Antibody Fv design against a Burkholderiales ATPase with chaperone activity

A phenylalanine near the end of a helix sat at the centre of the site on the target, a Burkholderiales ATPase with chaperone activity. All structures and binding outcomes here were estimated by computation, and none was measured.

Target: MADSQIDVPPSFVALYLPPGRLKPTLPREALIARHEFCEDLANLLVETARETIFRLGIAEIDVLERCERGLHLGDPPPVSREEGRWVVRRLAELMGWEDPGPLPVGGRTDEAAAGDLPRTPG

Starting Fv: VH: QVQLVQSGAEVKKPGSSVKVSCKASGYTSSRSFTHWVRQAPGQGLEWMGIIYINSGSTYYNQRFKGRVTITADESTSTAYMELSSLRSEDTAVYYCARHEVDDPDKEYWGQGTLVTVSS VL: DIVMTQTPLSLSVTPGQPASISCRSSQSLVELDGEILLHWYLQKPGQSPQLLIYKASNRQSGVPDRFSGSGSGTDFTLKISRVEAEDVGVYYCMQKKQVHPTFGQGTKLEIK

Backbone model:
Amino acid sequence: MADSQIDVPPSFVALYLPPGRLKPTLPREALIARHEFCEDLANLLVETARETIFRLGIAEIDVLERCERGLHLGDPPPVSREEGRWVVRRLAELMGWEDPGPLPVGGRTDEAAAGDLPRTPG
Amino acid sequence: QVQLVQSGAEVKKPGSSVKVSCKASGYTSSRSFTHWVRQAPGQGLEWMGIIYINSGSTYYNQRFKGRVTITADESTSTAYMELSSLRSEDTAVYYCARHEVDDPDKEYWGQGTLVTVSS
Amino acid sequence: DIVMTQTPLSLSVTPGQPASISCRSSQSLVELDGEILLHWYLQKPGQSPQLLIYKASNRQSGVPDRFSGSGSGTDFTLKISRVEAEDVGVYYCMQKKQVHPTFGQGTKLEIK
């Protein structure tokens, strides 16, 4: 490989660095491989995003959401939820579109604790 | 309430160019799409291309092979379609149609512009 | 390009009688999310085309309920339960499954 100054971006490292930890949950070699895979996915989606915005005539954020859902339709899905959001945020950069922001944390899902009432036998 | 008003009919010679305008009254949003469709006499509808007003990005029907150029002027809410190297087969009524990104199924159509190409 | 084929190309109907127009696409118009990207337009005499039915079965605002659309995959139908004089014009199906939308040839509806 050419003498590259490009390291894994901090935004991607953060996907594998839980709060309070000093080391990612993946070895550096694996982290590099995952980042390259996700970067390649973002680049592959550029033409899809360009076609989709004209095809459907919808807002950039709605295109990104469609791309994100599409990443999780595979069997098995090629990326985690966190990686998928990273991919579409990178896609937005490549397109010059507004950043969709980080993955919503607990804001969309019904928490099991609220619905976890004791069952009575019977 | 939204109206698209197109420029008037034109008579052109083969080999020349025509530029048709499409002005949206009451529109101020750049988050919209305008597409162009033509209809030769007694014929069906043929899609020509589309522009996203916000970015100026375009996508064209390859059948026109670079003869069509679609532009927009956000300050006047006007889209333009220019067709070059005209031939008799380009005689048609040219329509614009527009929608916003938040309601893509609500389309507004211009009244049409007759372009006649004859020697 | 997706080819859209309409039948019949011309239809002459007695007022009050039903009408049915078929549209066939050369490939499926169904998205992965189940959305159907097939639309119907009406062009009345001397007027611009206007959207009538979107996504195969949804009537545009102001369209009478005597108009209905159905179908999925590659076969679609527009039905008018009772034709009225104002329904005269040319009906087009159109796909938006691809970035380059394409229209059917049109079906001219006339009153007998």
């Amino acid at each position: 490989m050419a003498d590259s100054q490009i390291d894994v971006p901090p935004s991607f490292v953060a996907l594998y660095l839980p709060p309070g930890r000093l080391k990612p949950t993946l070895p550096r070699e694996a982290l590099i491989a995952r980042h390259e895979f996700c970067e390649d996915l973002a680049n592959l989606l550029v033409e899809t995003a360009r076609e989709t915005i004209f095809r459907l005539g919808i807002a950039e954020i709605d295109v990104l959401e469609r791309c994100e859902r599409g990443l999780h339709l595979g069997d098995p899905p090629p990326v985690s939820r966190e990686e998928g959001r990273w991919v579409v945020r990178r896609l937005a950069e490549l397109m010059g579109w507004e950043d969709p922001g980080p993955l919503p944390v607990g804001g969309r899902t019904d928490e099991a604790a609220a619905g976890d009432l004791p069952r009575t036998p019977g | 309430q939204v109206q698209l008003v197109q420029s008037g009919a034109e008579v052109k010679k083969p080999g020349s160019s025509v530029k048709v305008s499409c002005k949206a009254s009451g529109y101020t949003s750049s988050r919209s799409f305008t597409h162009w469709v033509r209809q030769a006499p007694g014929q069906g509808l043929e899609w020509m291309g589309i522009i996203y007003i916000n970015s100026g990005s375009t996508y064209y029907n390859q059948r026109f092979k670079g003869r069509v150029t679609i532009t927009a002027d956000e300050s006047t809410s006007t889209a333009y379609m220019e067709l070059s190297s005209l031939r008799s087969e380009d005689t048609a009524v040219y329509y614009c149609a527009r929608h916003e990104v938040d309601d893509p199924d609500k389309e507004y159509w211009g009244q049409g512009t007759l372009v006649t190409v004859s020697s | 390009d997706i080819v859209m084929t309409q039948t019949p190309l011309s239809l002459s109907v007695t007022p009050g009688q039903p009408a049915s127009i078929s549209c066939r696409s050369s490939q499926s118009l169904v998205e992965l999310d189940g959305e159907i990207l097939l639309h119907w337009y009406l062009q009345k005499p001397g007027q611009s085309p206007q959207l009538l039915i979107y996504k195969a079965s949804n009537r545009q605002s102001g369209v009478p309920d005597r108009f209905s659309g159905s179908g999925s995959g590659t076969d679609f139908t527009l039905k008018i339960s009772r034709v009225e004089a104002e329904d005269v014009g040319v009906y087009y199906c159109m796909q938006k499954k691809q970035v380059h939308p394409t229209f059917g040839q049109g079906t001219k509806l006339e009153i007998k």

Binder residues carry H: for the heavy chain or L: for the light, and target residues have no prefix. Numbering is sequential along each chain, with no antibody scheme.

Initially, H:F33, H:I50, H:S57 and H:Y59 surrounded that phenylalanine, F54, while acidic residues in CDR-L1 paired with R55 and R66. Each candidate was made from and compared with the baseline, the best design so far.

Upon mutating R to V at position H:31, V to Y at H:101 and K to D at L:96, the complex was predicted to form far less readily. H:V101 had rested against I58 and A59, while the other two only grazed the target. Tyrosine may have been too bulky there, but no reliable pose emerged to show it.

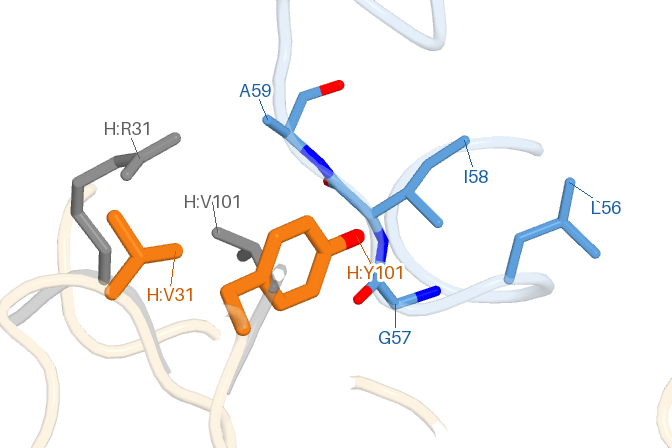
V to Y at H:101 and R to V at H:31, overlaid on the earlier pose near I58 and A59, with old side chains gray, new ones orange and target residues blue. These views use one predicted model apiece and draw its polar contacts as dashes; the text follows the consensus of the predictions, so the two can differ.

The candidate with Y to D at position H:52 and V to L at L:99 was predicted to bind worse than the baseline. Leucine reached beyond E51 to F54 and R55, but aspartate gave up the tyrosine's packing against I53 and E60 and its hydrogen bond to E60. Placing an acid near that glutamate probably added to the cost.

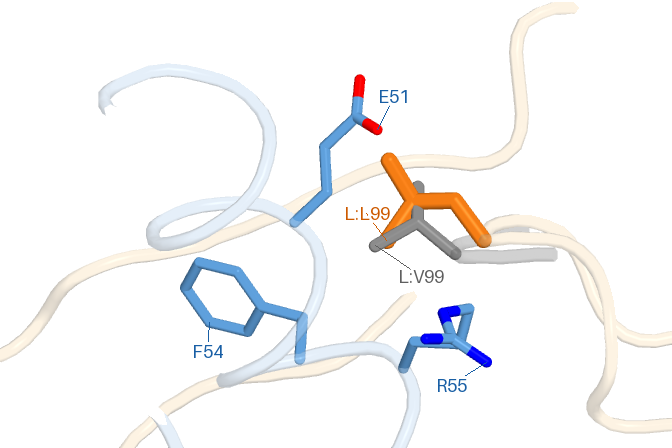
V to L at L:99, with E51, F54 and R55.

With E to L at position H:100 and V to W at L:99, the binder's modelled hold loosened greatly. H:E100 had only brushed G57, whereas L:V99 had leaned on E51. The candidate could not be placed with confidence, so crowding by tryptophan remained a guess.

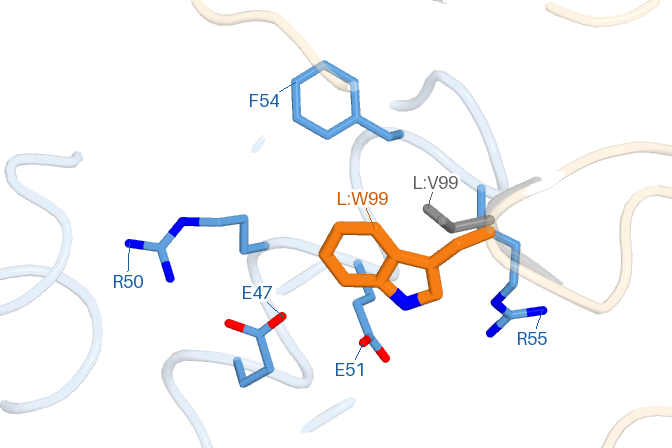
V to W at L:99, overlaid on the earlier pose near E51, F54 and R55.

Changing Y to R at position H:52 and V to I at H:101 decreased the predicted affinity. Isoleucine kept the contacts with I58 and A59. Arginine formed a salt bridge with E60 but lost I53, suggesting that a charge pair did not replace the aromatic ring.

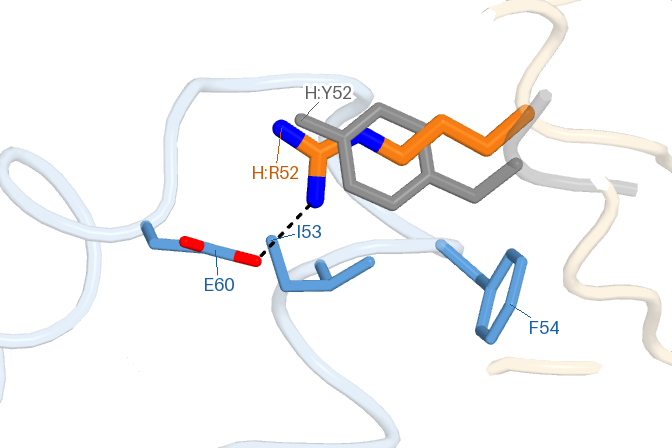
Y to R at H:52, with I53, F54 and E60.

After R to Y at position H:31, P to L at H:104 and V to H at L:99, the complex was expected to form much less readily. The arginine and proline had lightly touched the stretch from L56 to A59, and the valine had met E51. Without a dependable new pose, the cause stayed unresolved.

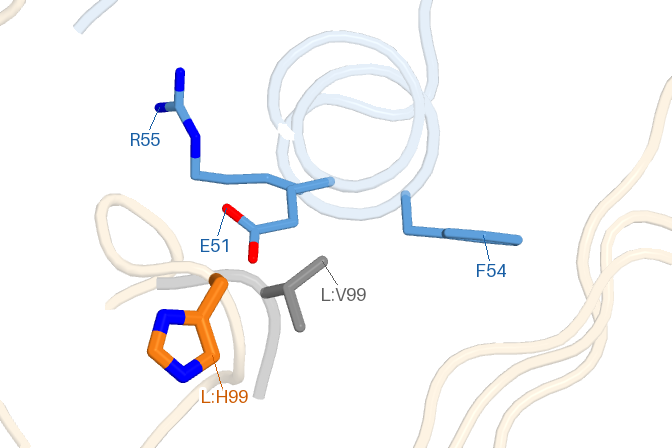
V to H at L:99, with E51, F54 and R55.

Next to the baseline, the candidate with E to T at position H:100 and E to D at L:31 was predicted to bind better. Threonine, like the glutamate before it, hardly touched G57. The shorter acid at L:31 kept its salt bridge to R55 and added R66. Elsewhere, L:D33 gained R69 and the H:T58 backbone bonded to R50, though H:H99 traded its hydrogen bond to G57 for packing. Fuller pairing with the arginines plausibly helped, and both mutations entered the baseline.

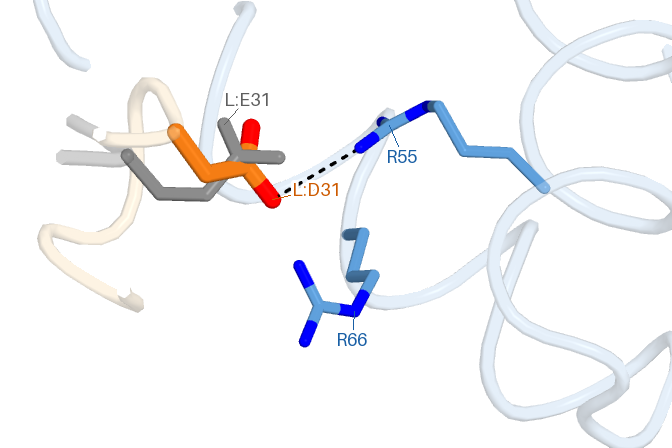
E to D at L:31, with R55 and R66.

With T to I at position H:58 and V to L at both H:101 and L:99, the computed hold weakened sharply. No trustworthy pose showed what became of the threonine's backbone bond to R50 or the valines' packing. Leucines may have fitted poorly where compact valines had sat.

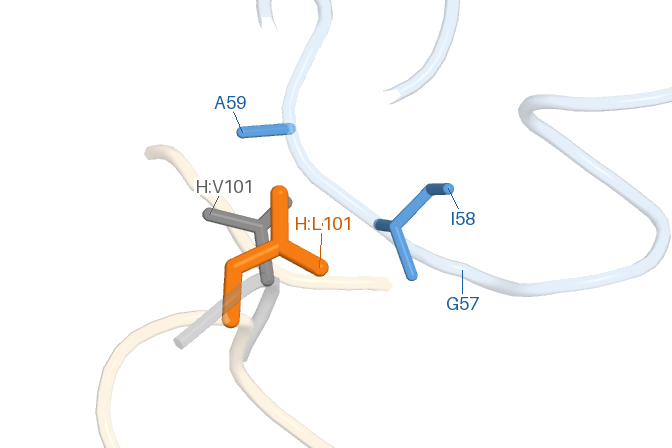
V to L at H:101, overlaid on the earlier pose near G57, I58 and A59.

Mutating N to E at position H:54 and S to I at H:55 lowered the predicted affinity. H:54 lost its faint contact with E60, perhaps through repulsion, and the isoleucine merely skimmed E60 and W97. H:S57 also came off F54, and L:D31 lost R66.

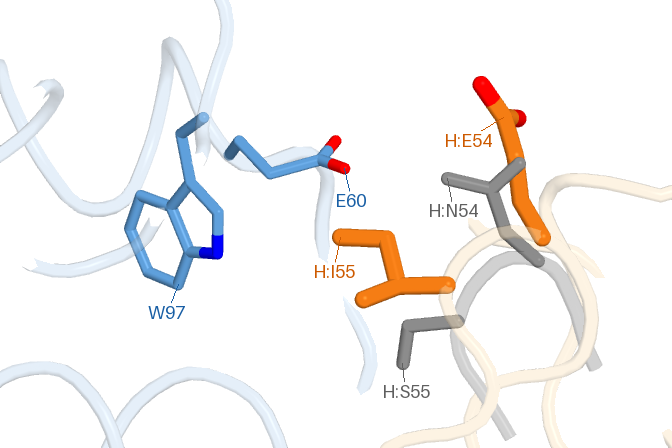
S to I at H:55 and N to E at H:54, with E60 and W97.

Upon changing R to E at position H:31 and K to N at L:96, the modelled complex formed far less readily. In this baseline H:R31 had a salt bridge to E60, which the charge reversal removed. Asparagine bonded to the R55 backbone, but the binder shifted, parting H:Y52 from E60 and L:L37 from L56.

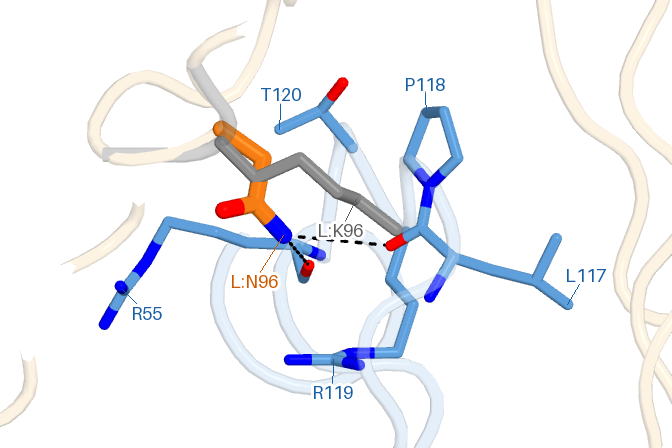
K to N at L:96 near R55 and L117 to T120, with the old binder overlaid on the new pose.

The candidate with F to L at position H:33, P to T at H:104 and D to L at L:33 was predicted to bind about as well as the baseline. H:L33 retained the ring's partners, I53, F54 and G57, and threonine settled against I58. L:L33 replaced salt bridges to R66 and R69 with packing against those residues and L73. Gains and losses may have cancelled, and the mutations were not kept.

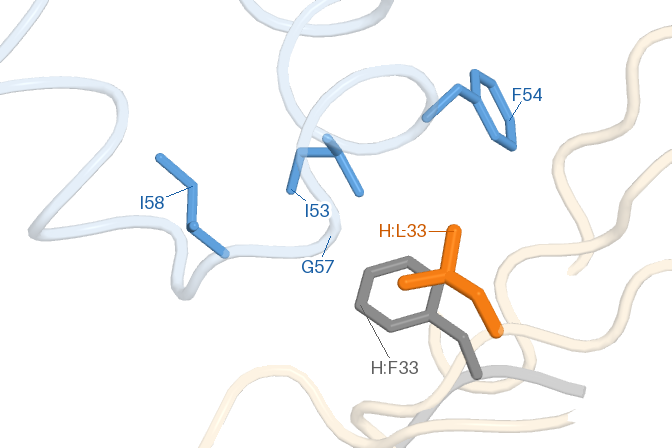
F to L at H:33, with I53, F54, G57 and I58.

With S to R at position H:57 and V to I at H:101, the predicted hold loosened greatly, leaving no credible pose. Since the same isoleucine had earlier preserved its contacts, suspicion fell on the long arginine replacing a small serine against F54, though it was not tested alone.

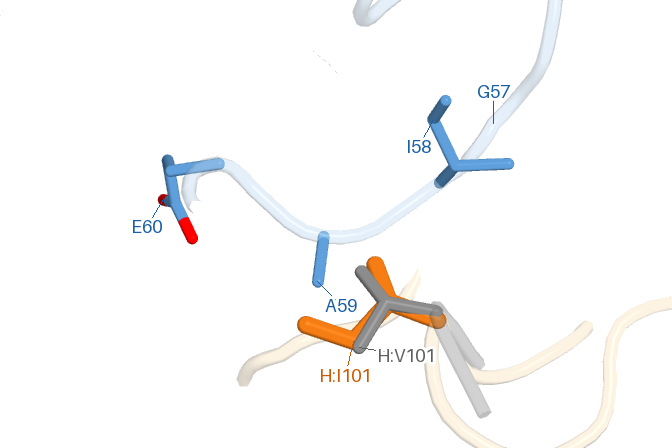
V to I at H:101, with G57 to E60.

Together, N to E at position H:54, K to R at L:96 and V to S at L:99 steeply decreased the computed affinity. Of the original residues, only the valine had made firm contact, at E51. Serine offered less nonpolar surface, but the new pose was too uncertain to explain the loss.

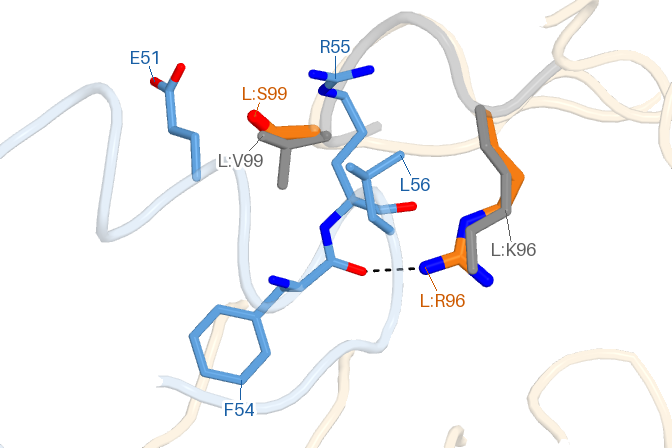
K to R at L:96 and V to S at L:99, with E51, F54, R55 and L56.

After Y to K at position H:52 and T to V at H:100, the complex was predicted to form much less readily. Lysine kept I53 and paired with E60, while valine still only grazed G57. However, H:F33 lost I53 and H:V101 lost A59, hinting that the heavy chain sat less snugly.

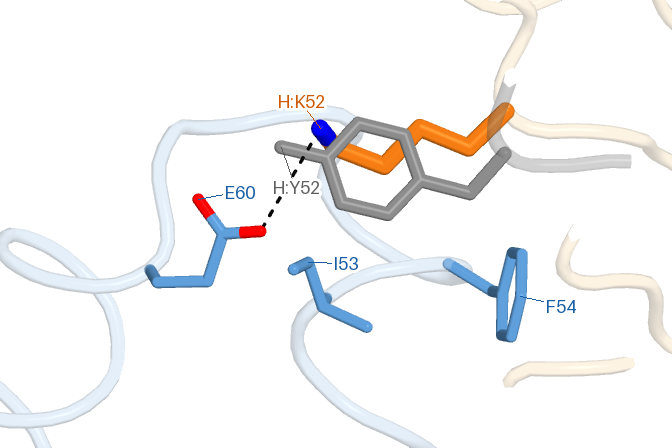
Y to K at H:52, with I53, F54 and E60.

Against the baseline, the candidate with K to N at position L:96 and V to L at L:99 was expected to bind worse. Asparagine again bonded to the R55 backbone, and leucine covered R55 as well as E51. H:T58 lost its bond to R50, which may have outweighed those additions.

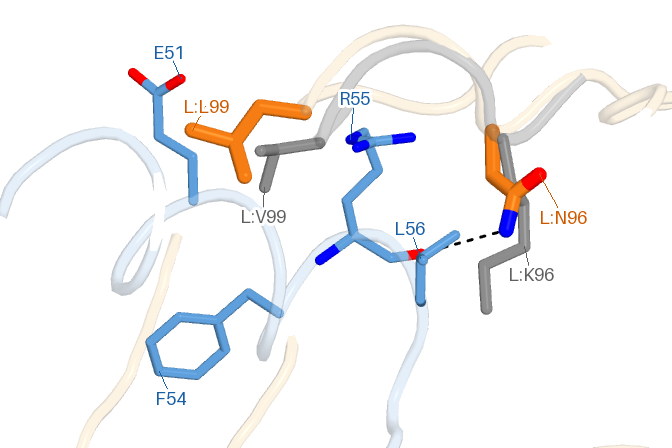
V to L at L:99 and K to N at L:96 near E51 and R55, with the old binder overlaid on the new pose.

With I to P at position H:50, T to N at H:100 and L to R at L:37, the modelled hold tightened. Proline still met F54, asparagine still brushed G57, and arginine still lay against L56. That arginine also brought positive charge close to R55 and R66, and the salt bridges from L:D31 to R66 and L:D33 to R69 disappeared. New hydrogen bonds, from H:Y59 to E47 and E51 and from the L:K97 backbone to R55, may have more than compensated. No single mutation could be credited, and all three were carried forward.

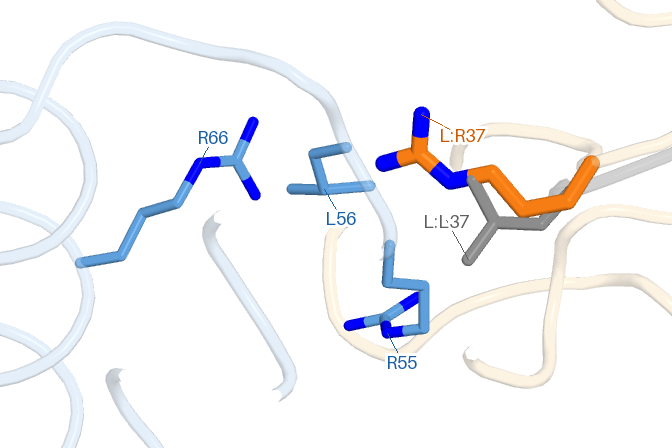
L to R at L:37, with R55, L56 and R66.

Changing F to W at position H:33, P to V at H:50 and D to L at L:31 greatly reduced the predicted affinity. This altered two neighbours of F54 and removed the acid paired with R55. Either could have hurt, and no reliable pose distinguished them.

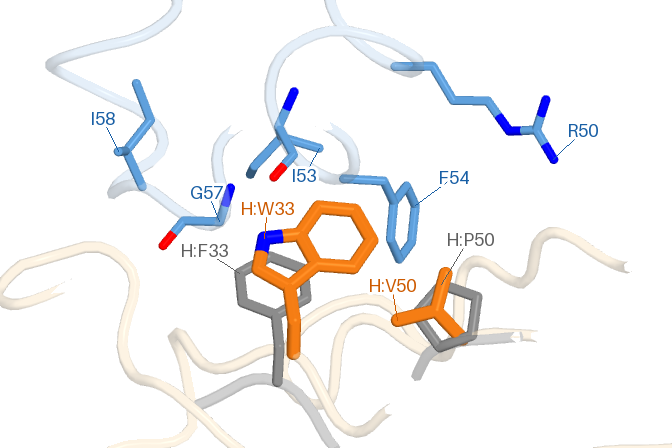
F to W at H:33 and P to V at H:50, overlaid on the earlier pose near I53, F54 and G57.

The best design overall carried H:P50, H:N100, L:D31 and L:R37. It was predicted to bind far better than the start, with moderate confidence in its interface.

Final Fv: VH: QVQLVQSGAEVKKPGSSVKVSCKASGYTSSRSFTHWVRQAPGQGLEWMGPIYINSGSTYYNQRFKGRVTITADESTSTAYMELSSLRSEDTAVYYCARHNVDDPDKEYWGQGTLVTVSS VL: DIVMTQTPLSLSVTPGQPASISCRSSQSLVDLDGEIRLHWYLQKPGQSPQLLIYKASNRQSGVPDRFSGSGSGTDFTLKISRVEAEDVGVYYCMQKKQVHPTFGQGTKLEIK

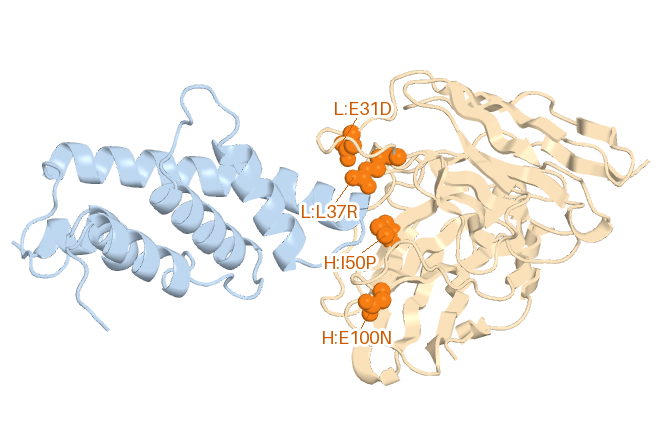
The whole final complex, with the target pale blue, the binder pale orange and side chains that differ from the start as orange spheres.

The predictions favored nonpolar and aromatic cover around F54 from H:F33, H:P50, H:Y52 and H:Y59, with the tyrosines also hydrogen bonding to the target's glutamates. At the adjoining loop, they favored H:H99 bonding to the G57 backbone and a compact valine at H:101 against I58 and A59. Aspartates at L:31 and L:33 answered R55 and R66, although leucine at L:33 was tolerated in one combination. Backbone bonds from H:T58 and L:K97 and the packing of L:R37 against L56 completed the interface.

The predictions argued against charged replacements for H:Y52, acids near E60, larger residues at H:101 and the substitutions tried at L:96 and L:99. Because mutations always came in groups, these cautions rested on recurring patterns and not on isolated effects.